A tryptophan on a β-strand, next to a helix bearing acidic side chains, was the most distinctive residue of the binding site. The target was a glutaredoxin-like domain from Actinopolyspora, and the binder was a nanobody. All structures, and every judgment of stronger, weaker or unchanged binding, came from computation rather than measurement.

Target sequence: MSETATHEVTLLVRRDCPACDTAAAEIDGVCSEMGVSWSTSDVDADAELRAEYGDRVPVILVDGVEHGFWKVEPQRLRAALAR

Starting nanobody: QVQLQESGGGLVQAGGSLRLSCAASGNLDDILLMGWYRQAPGKERELVASILLREVTRYADSVKGRFTISRDNAKNTVYLQMNSLKPEDTAVYYCAAPPFGYYPPSNIREEDFDYWGQGTQVTVSS

Computed backbone of the complex, before any changes:
């Protein structure tokens, strides 16, 4: 049995964002491979999200903590989710 | 307020094809996650397919390889292409969308969807 902790991935996205489409597909691939739950949130639906993250969408959060932005780095994400 | 309207249902022979459309209107012009559900007489409603953004899709095992979900953001419309139809696909098909801001593509449940169309009948004769 794996002794790694359960993780959650959140992808912060915006409407009409090709980089967000690419990031979502990559997140889906890694999370499906590793059995990790993930979700998206629209930064423009929340004023605090827009203020905090709106200028660097897409943003990847792991367990609520910023892991990266603009591009998914699959090997780095896998390493974070394996812990 | 969001309104969803399905179209494209009808009667088709087994082995045939149909294309369903779901147009969204109202105050929510860009819906990030859309799903298609179906309900056959006497059965519970089941998720058939979903699409998040433009590329993240999910399918029920019973339709994989036969159905394709896609979307046209310029028209705010989602499509379900249904090929190789079987009598078992006979159902009312509904499009649905969750509340704004909630999109769990790996664990989508029916209660996550607040907005539903009125449904379109698909009948597949043997």
């Amino acid at each position: 049995m794996s002794e790694t902790a359960t993780h959650e991935v959140t992808l912060l996205v915006r409407r009409d964002c090709p980089a967000c489409d690419t990031a979502a597909a990559e997140i889906d691939g890694v999370c499906s491979e590793m059995g990790v739950s993930w979700s998206t949130s629209d930064v423009d639906a929340d004023a605090e999200l827009r203020a905090e993250y709106g200028d660097r969408v897409p943003v990847i959060l792991v367990d609520g903590v910023e892991h990266g932005f603009w591009k998914v780095e699959p090997q780095r994400l896998r390493a974070a989710l394996a812990r | 307020q969001v309104q969803l309207q399905e179209s494209g249902g009808g009667l088709v022979q087994a082995g045939g094809s149909l294309r369903l459309s779901c147009a969204a209107s109202g105050n929510l012009d860009d819906i990030l996650l859309m799903g298609w559900y179906r309900q056959a007489p006497g059965k519970e409603r089941e998720l058939v397919a979903s699409i998040l953004l433009r590329e993240v899709t999910r399918y029920a095992d019973s339709v994989k390889g036969r159905f394709t979900i896609s979307r046209d953001n310029a028209k705010n419309t989602v499509y379900l292409q249904m090929n190789s139809l079987k009598p078992e696909d006979t159902a009312v098909y509904y499009c649905a969308a969750p509340p704004f801001g909630y999109y769990p593509p790996s664990n989508i449940r029916e209660e996550d969807f607040d907005y539903w169309g009125q449904g379109t009948q698909v009948t597949v004769s043997s």

Residues were numbered sequentially along each chain, without an antibody scheme. Every replacement was made in the binder, and each mutant was built on and compared with the incumbent, the best design so far.

## Mutant 1

The first mutant combined Arg58→Met + Pro105→Val + Ser106→Lys. In CDR2, Arg58 had formed a salt bridge with target Asp28; in CDR3, Pro105 had rested on target Trp38, which Ser106 grazed. Predicted engagement of the target waned.

Val105 added a backbone hydrogen bond to target Trp38, but Met58 found no steady partner. The lost charge pair may have contributed.

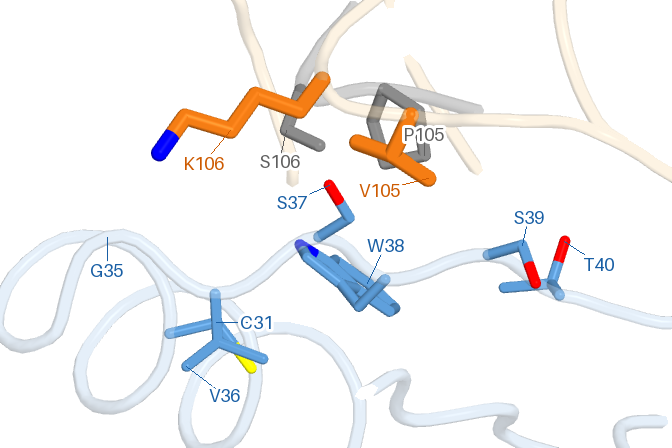
Pro105→Val + Ser106→Lys near target Trp38, with old side chains gray, new ones orange and target residues blue. Dashes in these pictures mark polar contacts in a single prediction; the text goes by what most predictions agree on, which may be fewer bonds.

## Mutant 2

Phe100→Tyr added a hydroxyl to a CDR3 ring lying against target Asp42 and Ala45. The computed verdict was neutral, so the starting design stayed.

Tyr100 held no steady contact, and binder Tyr103 lost its backbone bond to target Thr40. The contacts did not explain the tie.

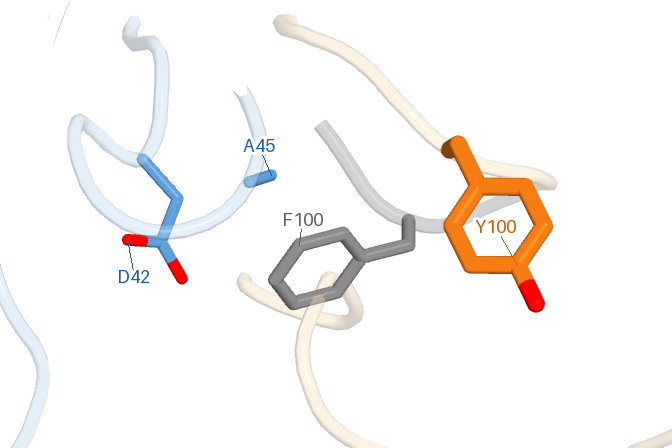
Phe100→Tyr beside target Asp42 and Ala45.

## Mutant 3

Glu55→Arg reversed a CDR2 charge that had only brushed target Asp21 and Ala25. This mutant was predicted to be a stronger binder and became the incumbent.

Arg55 settled against target Asp21 and hydrogen-bonded to Thr22. A positive side chain probably suited this acidic helix better than a negative one.

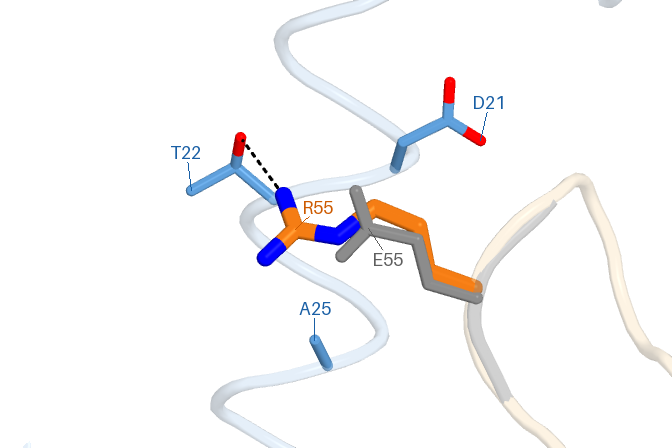
Glu55→Arg beside target Asp21, Thr22 and Ala25.

## Mutant 4

Next came Met34→Val + Phe100→Tyr + Pro104→Val. In the incumbent, neither Met34 nor Phe100 had a steady contact, while Pro104 skimmed target Trp38 and Ser39. Under these replacements the modelled interface became stronger, and all three were kept.

Tyr100 now lay against target Asp42 and Ala45, whereas the valines made little or no contact. Since tyrosine alone had been neutral earlier, no single replacement could take the credit.

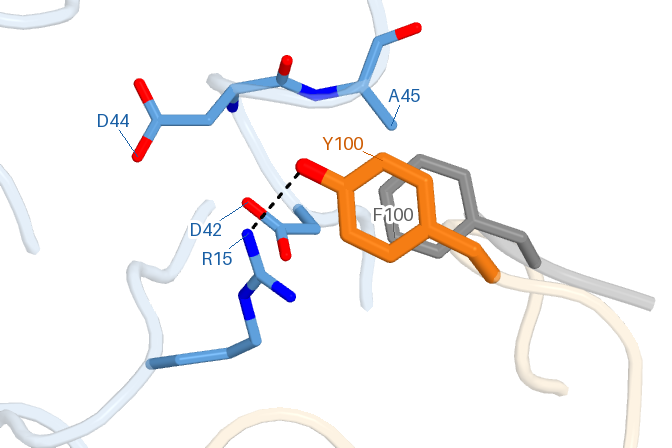
Phe100→Tyr among target Arg15, Asp42, Asp44 and Ala45.

## Mutant 5

Asp29→Ser + Pro98→Thr + Ile108→Thr changed a CDR1 acid close to target Asp16 and two CDR3 residues without steady contacts. The modelled complex suggested tighter binding, and the set was carried forward.

Binder Tyr100 reached target Arg14, while binder Gly101 and Tyr103 gained hydrogen bonds to target Asp42 and Ser39, respectively. Serine plausibly relieved repulsion between the two aspartates, although it was never tested alone.

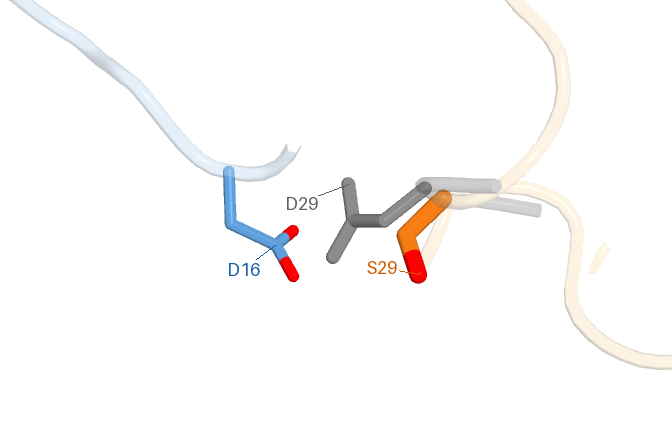
Asp29→Ser beside target Asp16.

## Mutant 6

Tyr100→Thr removed a ring that by now touched target Val13, Arg14, Arg15 and Asp42. Predicted engagement fell sharply.

Thr100 reached only target Arg15 and Asp42, and binder Gly101 lost its hydrogen bond. Threonine was probably too short to cover the patch.

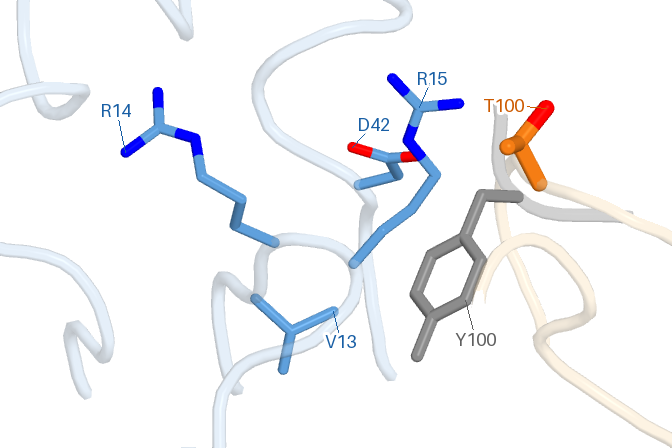
Tyr100→Thr among target Val13, Arg14, Arg15 and Asp42.

## Mutant 7

Leu52→Arg + Arg58→Asp altered a leucine resting on target Trp38 and Thr40, and the arginine paired with target Asp28. The computed verdict was a large loss.

The binder could not be placed reliably. Burying a charge against tryptophan and setting acid against acid were both plausible causes.

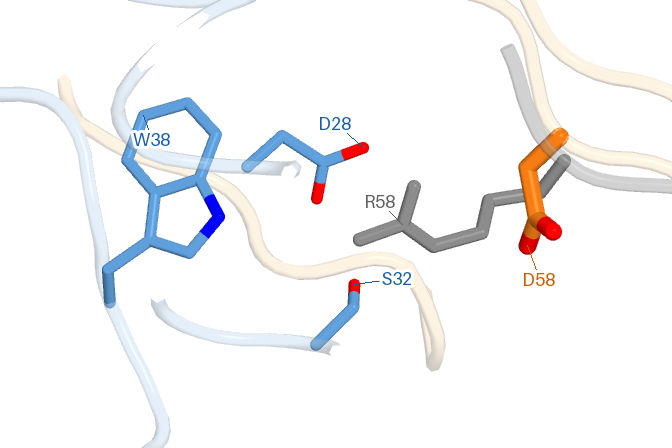
Arg58→Asp, laid onto the earlier design's pose, near target Asp28, Ser32 and Trp38.

## Mutant 8

Tyr100→Asp put a small acid where the ring had spanned the target patch of Val13, Arg14, Arg15 and Asp42. The mutant was predicted to be a far weaker binder.

Asp100 had no lasting contact, and hydrogen bonds to target Ser39, Thr40 and Asp42 disappeared. Repulsion from that last residue may have compounded the loss of packing.

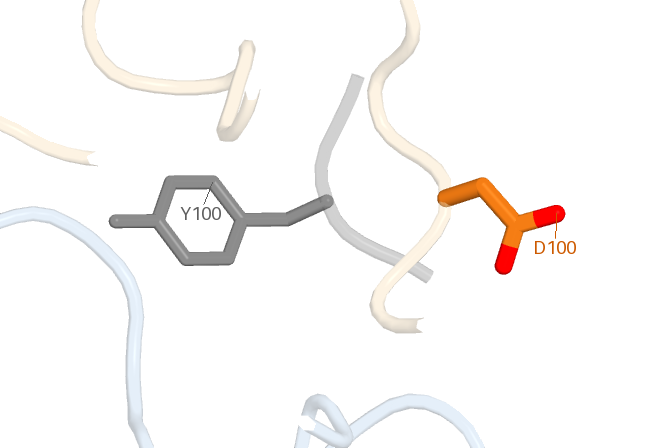
Tyr100→Asp, with the old binder laid onto the new pose and no target residue close enough to draw.

## Mutant 9

Arg54→Glu + Ser106→Tyr replaced an arginine salt-bridged to target Asp21 and a serine hydrogen-bonded to target Trp38. Under this pair the modelled interface grew stronger, giving a new incumbent.

Tyr106 lay against target Asp28 and Trp38, retaining the backbone bond to the latter. Glu54 kept only a backbone bond to target Asp21, but binder Leu53 now nestled against target Val13, Cys20 and Asp21. The added packing apparently outweighed the lost salt bridge.

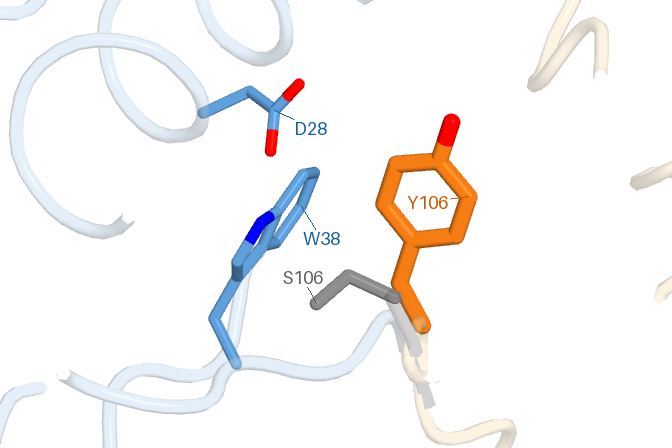
Ser106→Tyr beside target Asp28 and Trp38.

## Mutant 10

Leu53→Asn + Tyr102→Thr + Tyr106→Ile changed both of those newly packed side chains, plus a ring lying on target Asp46 and Leu49. The modelled complex suggested much looser binding.

Asn53 hydrogen-bonded to target Asp21 but left Val13 and Cys20. Thr102 touched target Ala45 instead, and Ile106 lost target Asp28. Poorer nonpolar coverage was a likely cause, though the blame could not be divided.

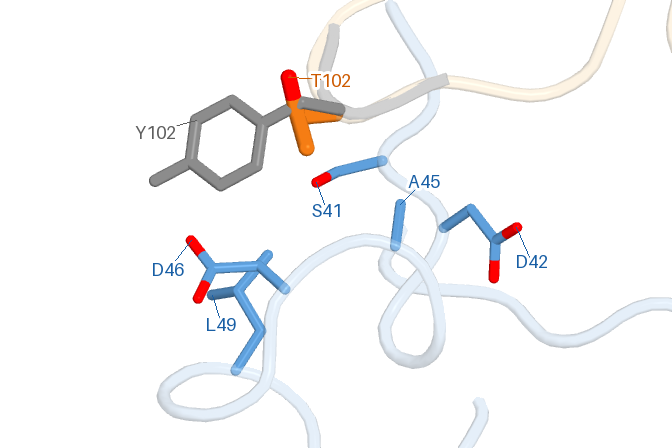
Tyr102→Thr near target Ser41, Ala45, Asp46 and Leu49.

## Mutant 11

Tyr100→Leu exchanged the ring on target Val13, Arg15 and Asp42 for a branched hydrocarbon. Predicted engagement dropped steeply.

Like threonine, Leu100 kept target Arg15 and Asp42 but missed Val13. Hydrophobicity alone seemed insufficient without the reach and flat face of a large ring.

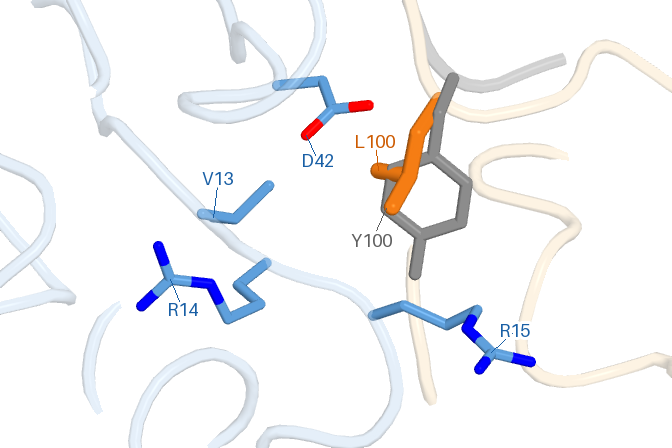
Tyr100→Leu among target Val13, Arg14, Arg15 and Asp42.

## Mutant 12

Asp30→Tyr replaced the CDR1 acid that formed a salt bridge with target Arg15. The computed verdict was a heavy loss.

Tyr30 leaned on the same arginine, while binder Leu53 lost target Val13. Packing here was apparently a poor substitute for charge pairing.

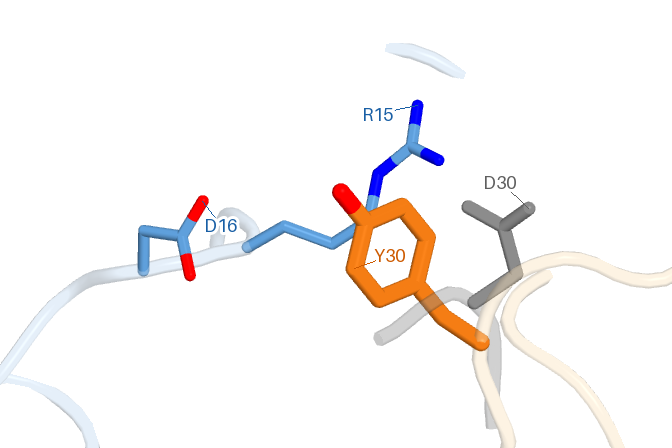
Asp30→Tyr beside target Arg15 and Asp16.

## Mutant 13

Tyr100→Leu + Val104→Pro changed the ring on target Val13, Arg15 and Asp42, and a valine whose backbone paired with target Thr40. The mutant was predicted to bind far more weakly.

The pose shifted, Leu100 lost steady contact, and Pro104 merely grazed target Ser37. Proline lacks a backbone amide hydrogen, which may have disrupted the pairing, but leucine had already been costly alone.

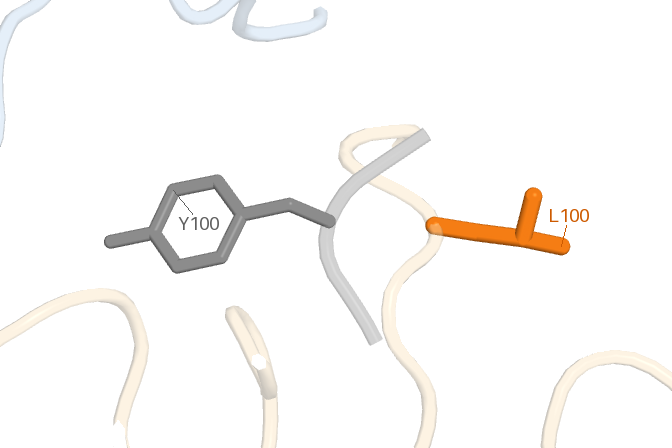
Tyr100→Leu, with the old binder laid onto the new pose and no target residue near enough to draw.

## Mutant 14

Asp30→Glu + Tyr100→Gly + Tyr103→Glu lengthened the acid paired with target Arg15 and removed the rings on the target's Val13 patch and Ser39. Under these replacements the modelled interface became much weaker.

Glu30 lost the salt bridge, and Gly100 made no steady contact. Glu103 hydrogen-bonded to target Ser39 but approached the like charge of target Glu8. Any of the three could have contributed.

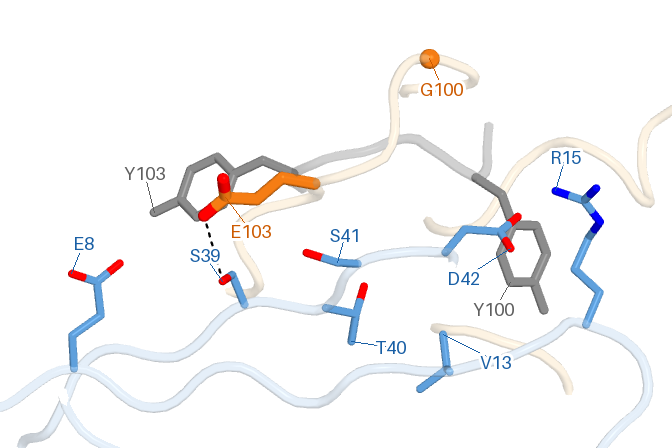
Tyr100→Gly + Tyr103→Glu near target Glu8, Val13, Arg15, Ser39 and Asp42.

## Mutant 15

In Ser29→Glu + Tyr103→Ile + Val104→Leu, the old residues had respectively brushed target Arg15, covered Ser39 and paired with the Thr40 backbone. The modelled complex suggested greatly loosened binding.

Leu104 preserved the backbone bond, but Ile103 made only glancing contacts and binder Gly101 lost its bond to target Asp42. Losing the ring, or restoring an acid at position 29, may have been responsible.

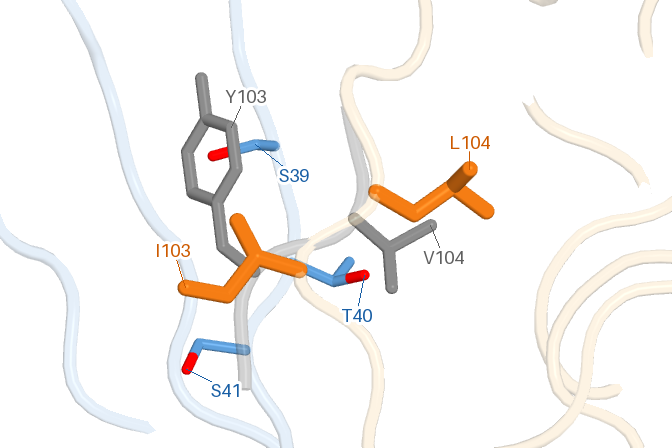
Tyr103→Ile + Val104→Leu along target Ser39, Thr40 and Ser41.

## Mutant 16

Tyr106→Ser restored the original residue in place of the ring on target Asp28 and Trp38. Predicted engagement weakened.

Ser106 regained its hydrogen bonds to target Trp38, yet binder Leu53 slipped off target Val13 and Cys20. This reversion isolated the benefit of Tyr106, suggesting that its packing was worth more than serine's extra bonds.

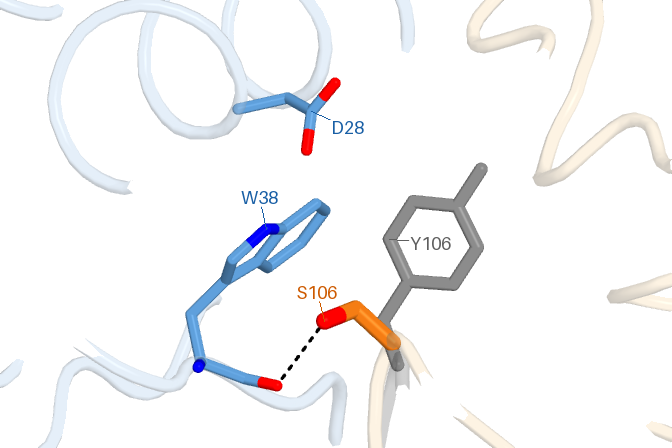
Tyr106→Ser beside target Asp28 and Trp38.

## Mutant 17

Arg58→Lys + Tyr100→Leu + Val104→Pro altered the partners of target Asp28, the Val13 patch and Thr40. The computed verdict was a large loss.

No dependable pose emerged. The last two replacements had already fared badly together, so little could be inferred about lysine.

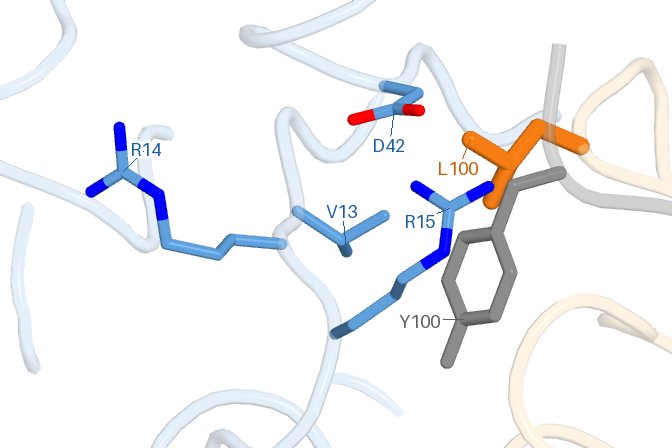
Tyr100→Leu, laid onto the earlier design's pose, near target Val13, Arg14, Arg15 and Asp42.

## Mutant 18

Leu53→Ile + Tyr100→Gln + Pro105→Arg changed both residues touching target Val13, and a proline skimming target Trp38 and Ser39. The mutant was predicted to be a much weaker binder.

Its placement was too uncertain to read contacts from, although losing Tyr100 was a likely contributor.

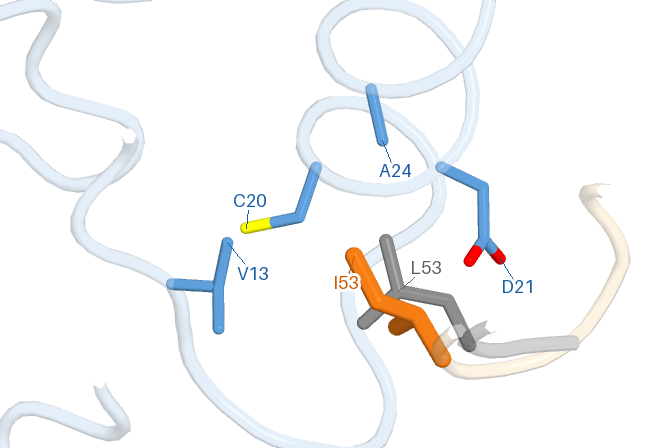
Leu53→Ile near target Val13, Cys20, Asp21 and Ala24.

## Mutant 19

Tyr100→His + Tyr102→Ser + Pro105→Trp replaced the ring on the target's Val13 patch, the ring on its Asp46 and Leu49, and the proline near its Trp38. Under this set the modelled interface became far weaker.

His100 touched only target Arg15, Ser102 grazed target Thr40, and Trp105 rested on target Ser37. That new contact apparently could not make up for two lost tyrosines.

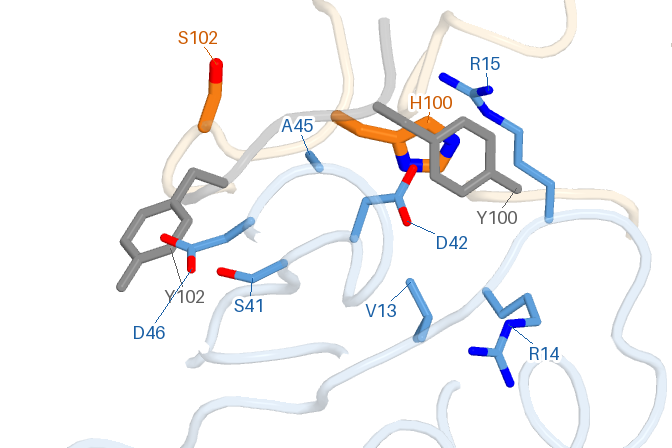
Tyr100→His + Tyr102→Ser near target Val13, Arg15, Asp42 and Asp46.

## What the predictions favored

The best design overall was mutant 9, predicted to bind far better than the start, with a confidently modelled interface. It carried Asp29→Ser + Met34→Val + Arg54→Glu + Glu55→Arg + Pro98→Thr + Phe100→Tyr + Pro104→Val + Ser106→Tyr + Ile108→Thr.

Final nanobody: QVQLQESGGGLVQAGGSLRLSCAASGNLSDILLVGWYRQAPGKERELVASILLERVTRYADSVKGRFTISRDNAKNTVYLQMNSLKPEDTAVYYCAATPYGYYVPYNTREEDFDYWGQGTQVTVSS

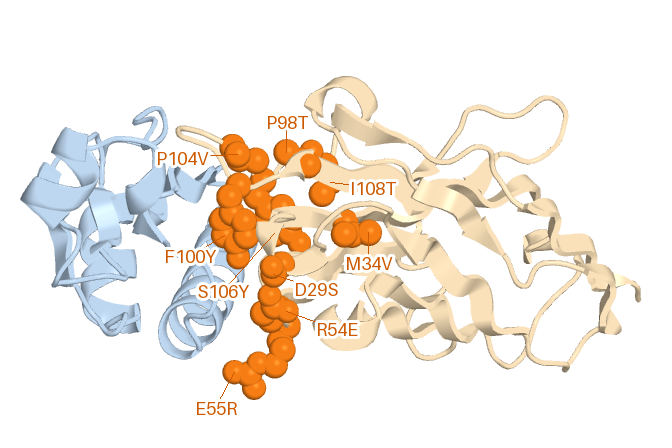
The final complex, with the target pale blue, the binder pale orange and side chains that differ from the start as orange spheres.

The predictions favored a CDR3 running along the target's strand, with binder Gly101, Val104 and Tyr106 bonded backbone to backbone with target Asp42, Thr40 and Trp38. Large aromatic side chains were preferred around this pairing, most clearly Tyr100 against target Val13, Arg15 and Asp42, and Tyr106 against target Asp28 and Trp38. Support for binder Tyr102 and Tyr103, and for nonpolar Leu52 and Leu53 in CDR2, came only from contacts and combined replacements.

Charge preferences were local. The models favored aspartate at binder position 30 opposite target Arg15 and arginine at 55 beside target Asp21. Less certainly, they favored arginine at 58 opposite target Asp28 and a neutral residue at 29, whereas the salt bridge from binder position 54 appeared dispensable. They disfavored smaller or nonaromatic residues at 100, serine at 106, giving up the charge pair at 30 and, more tentatively, proline at 104.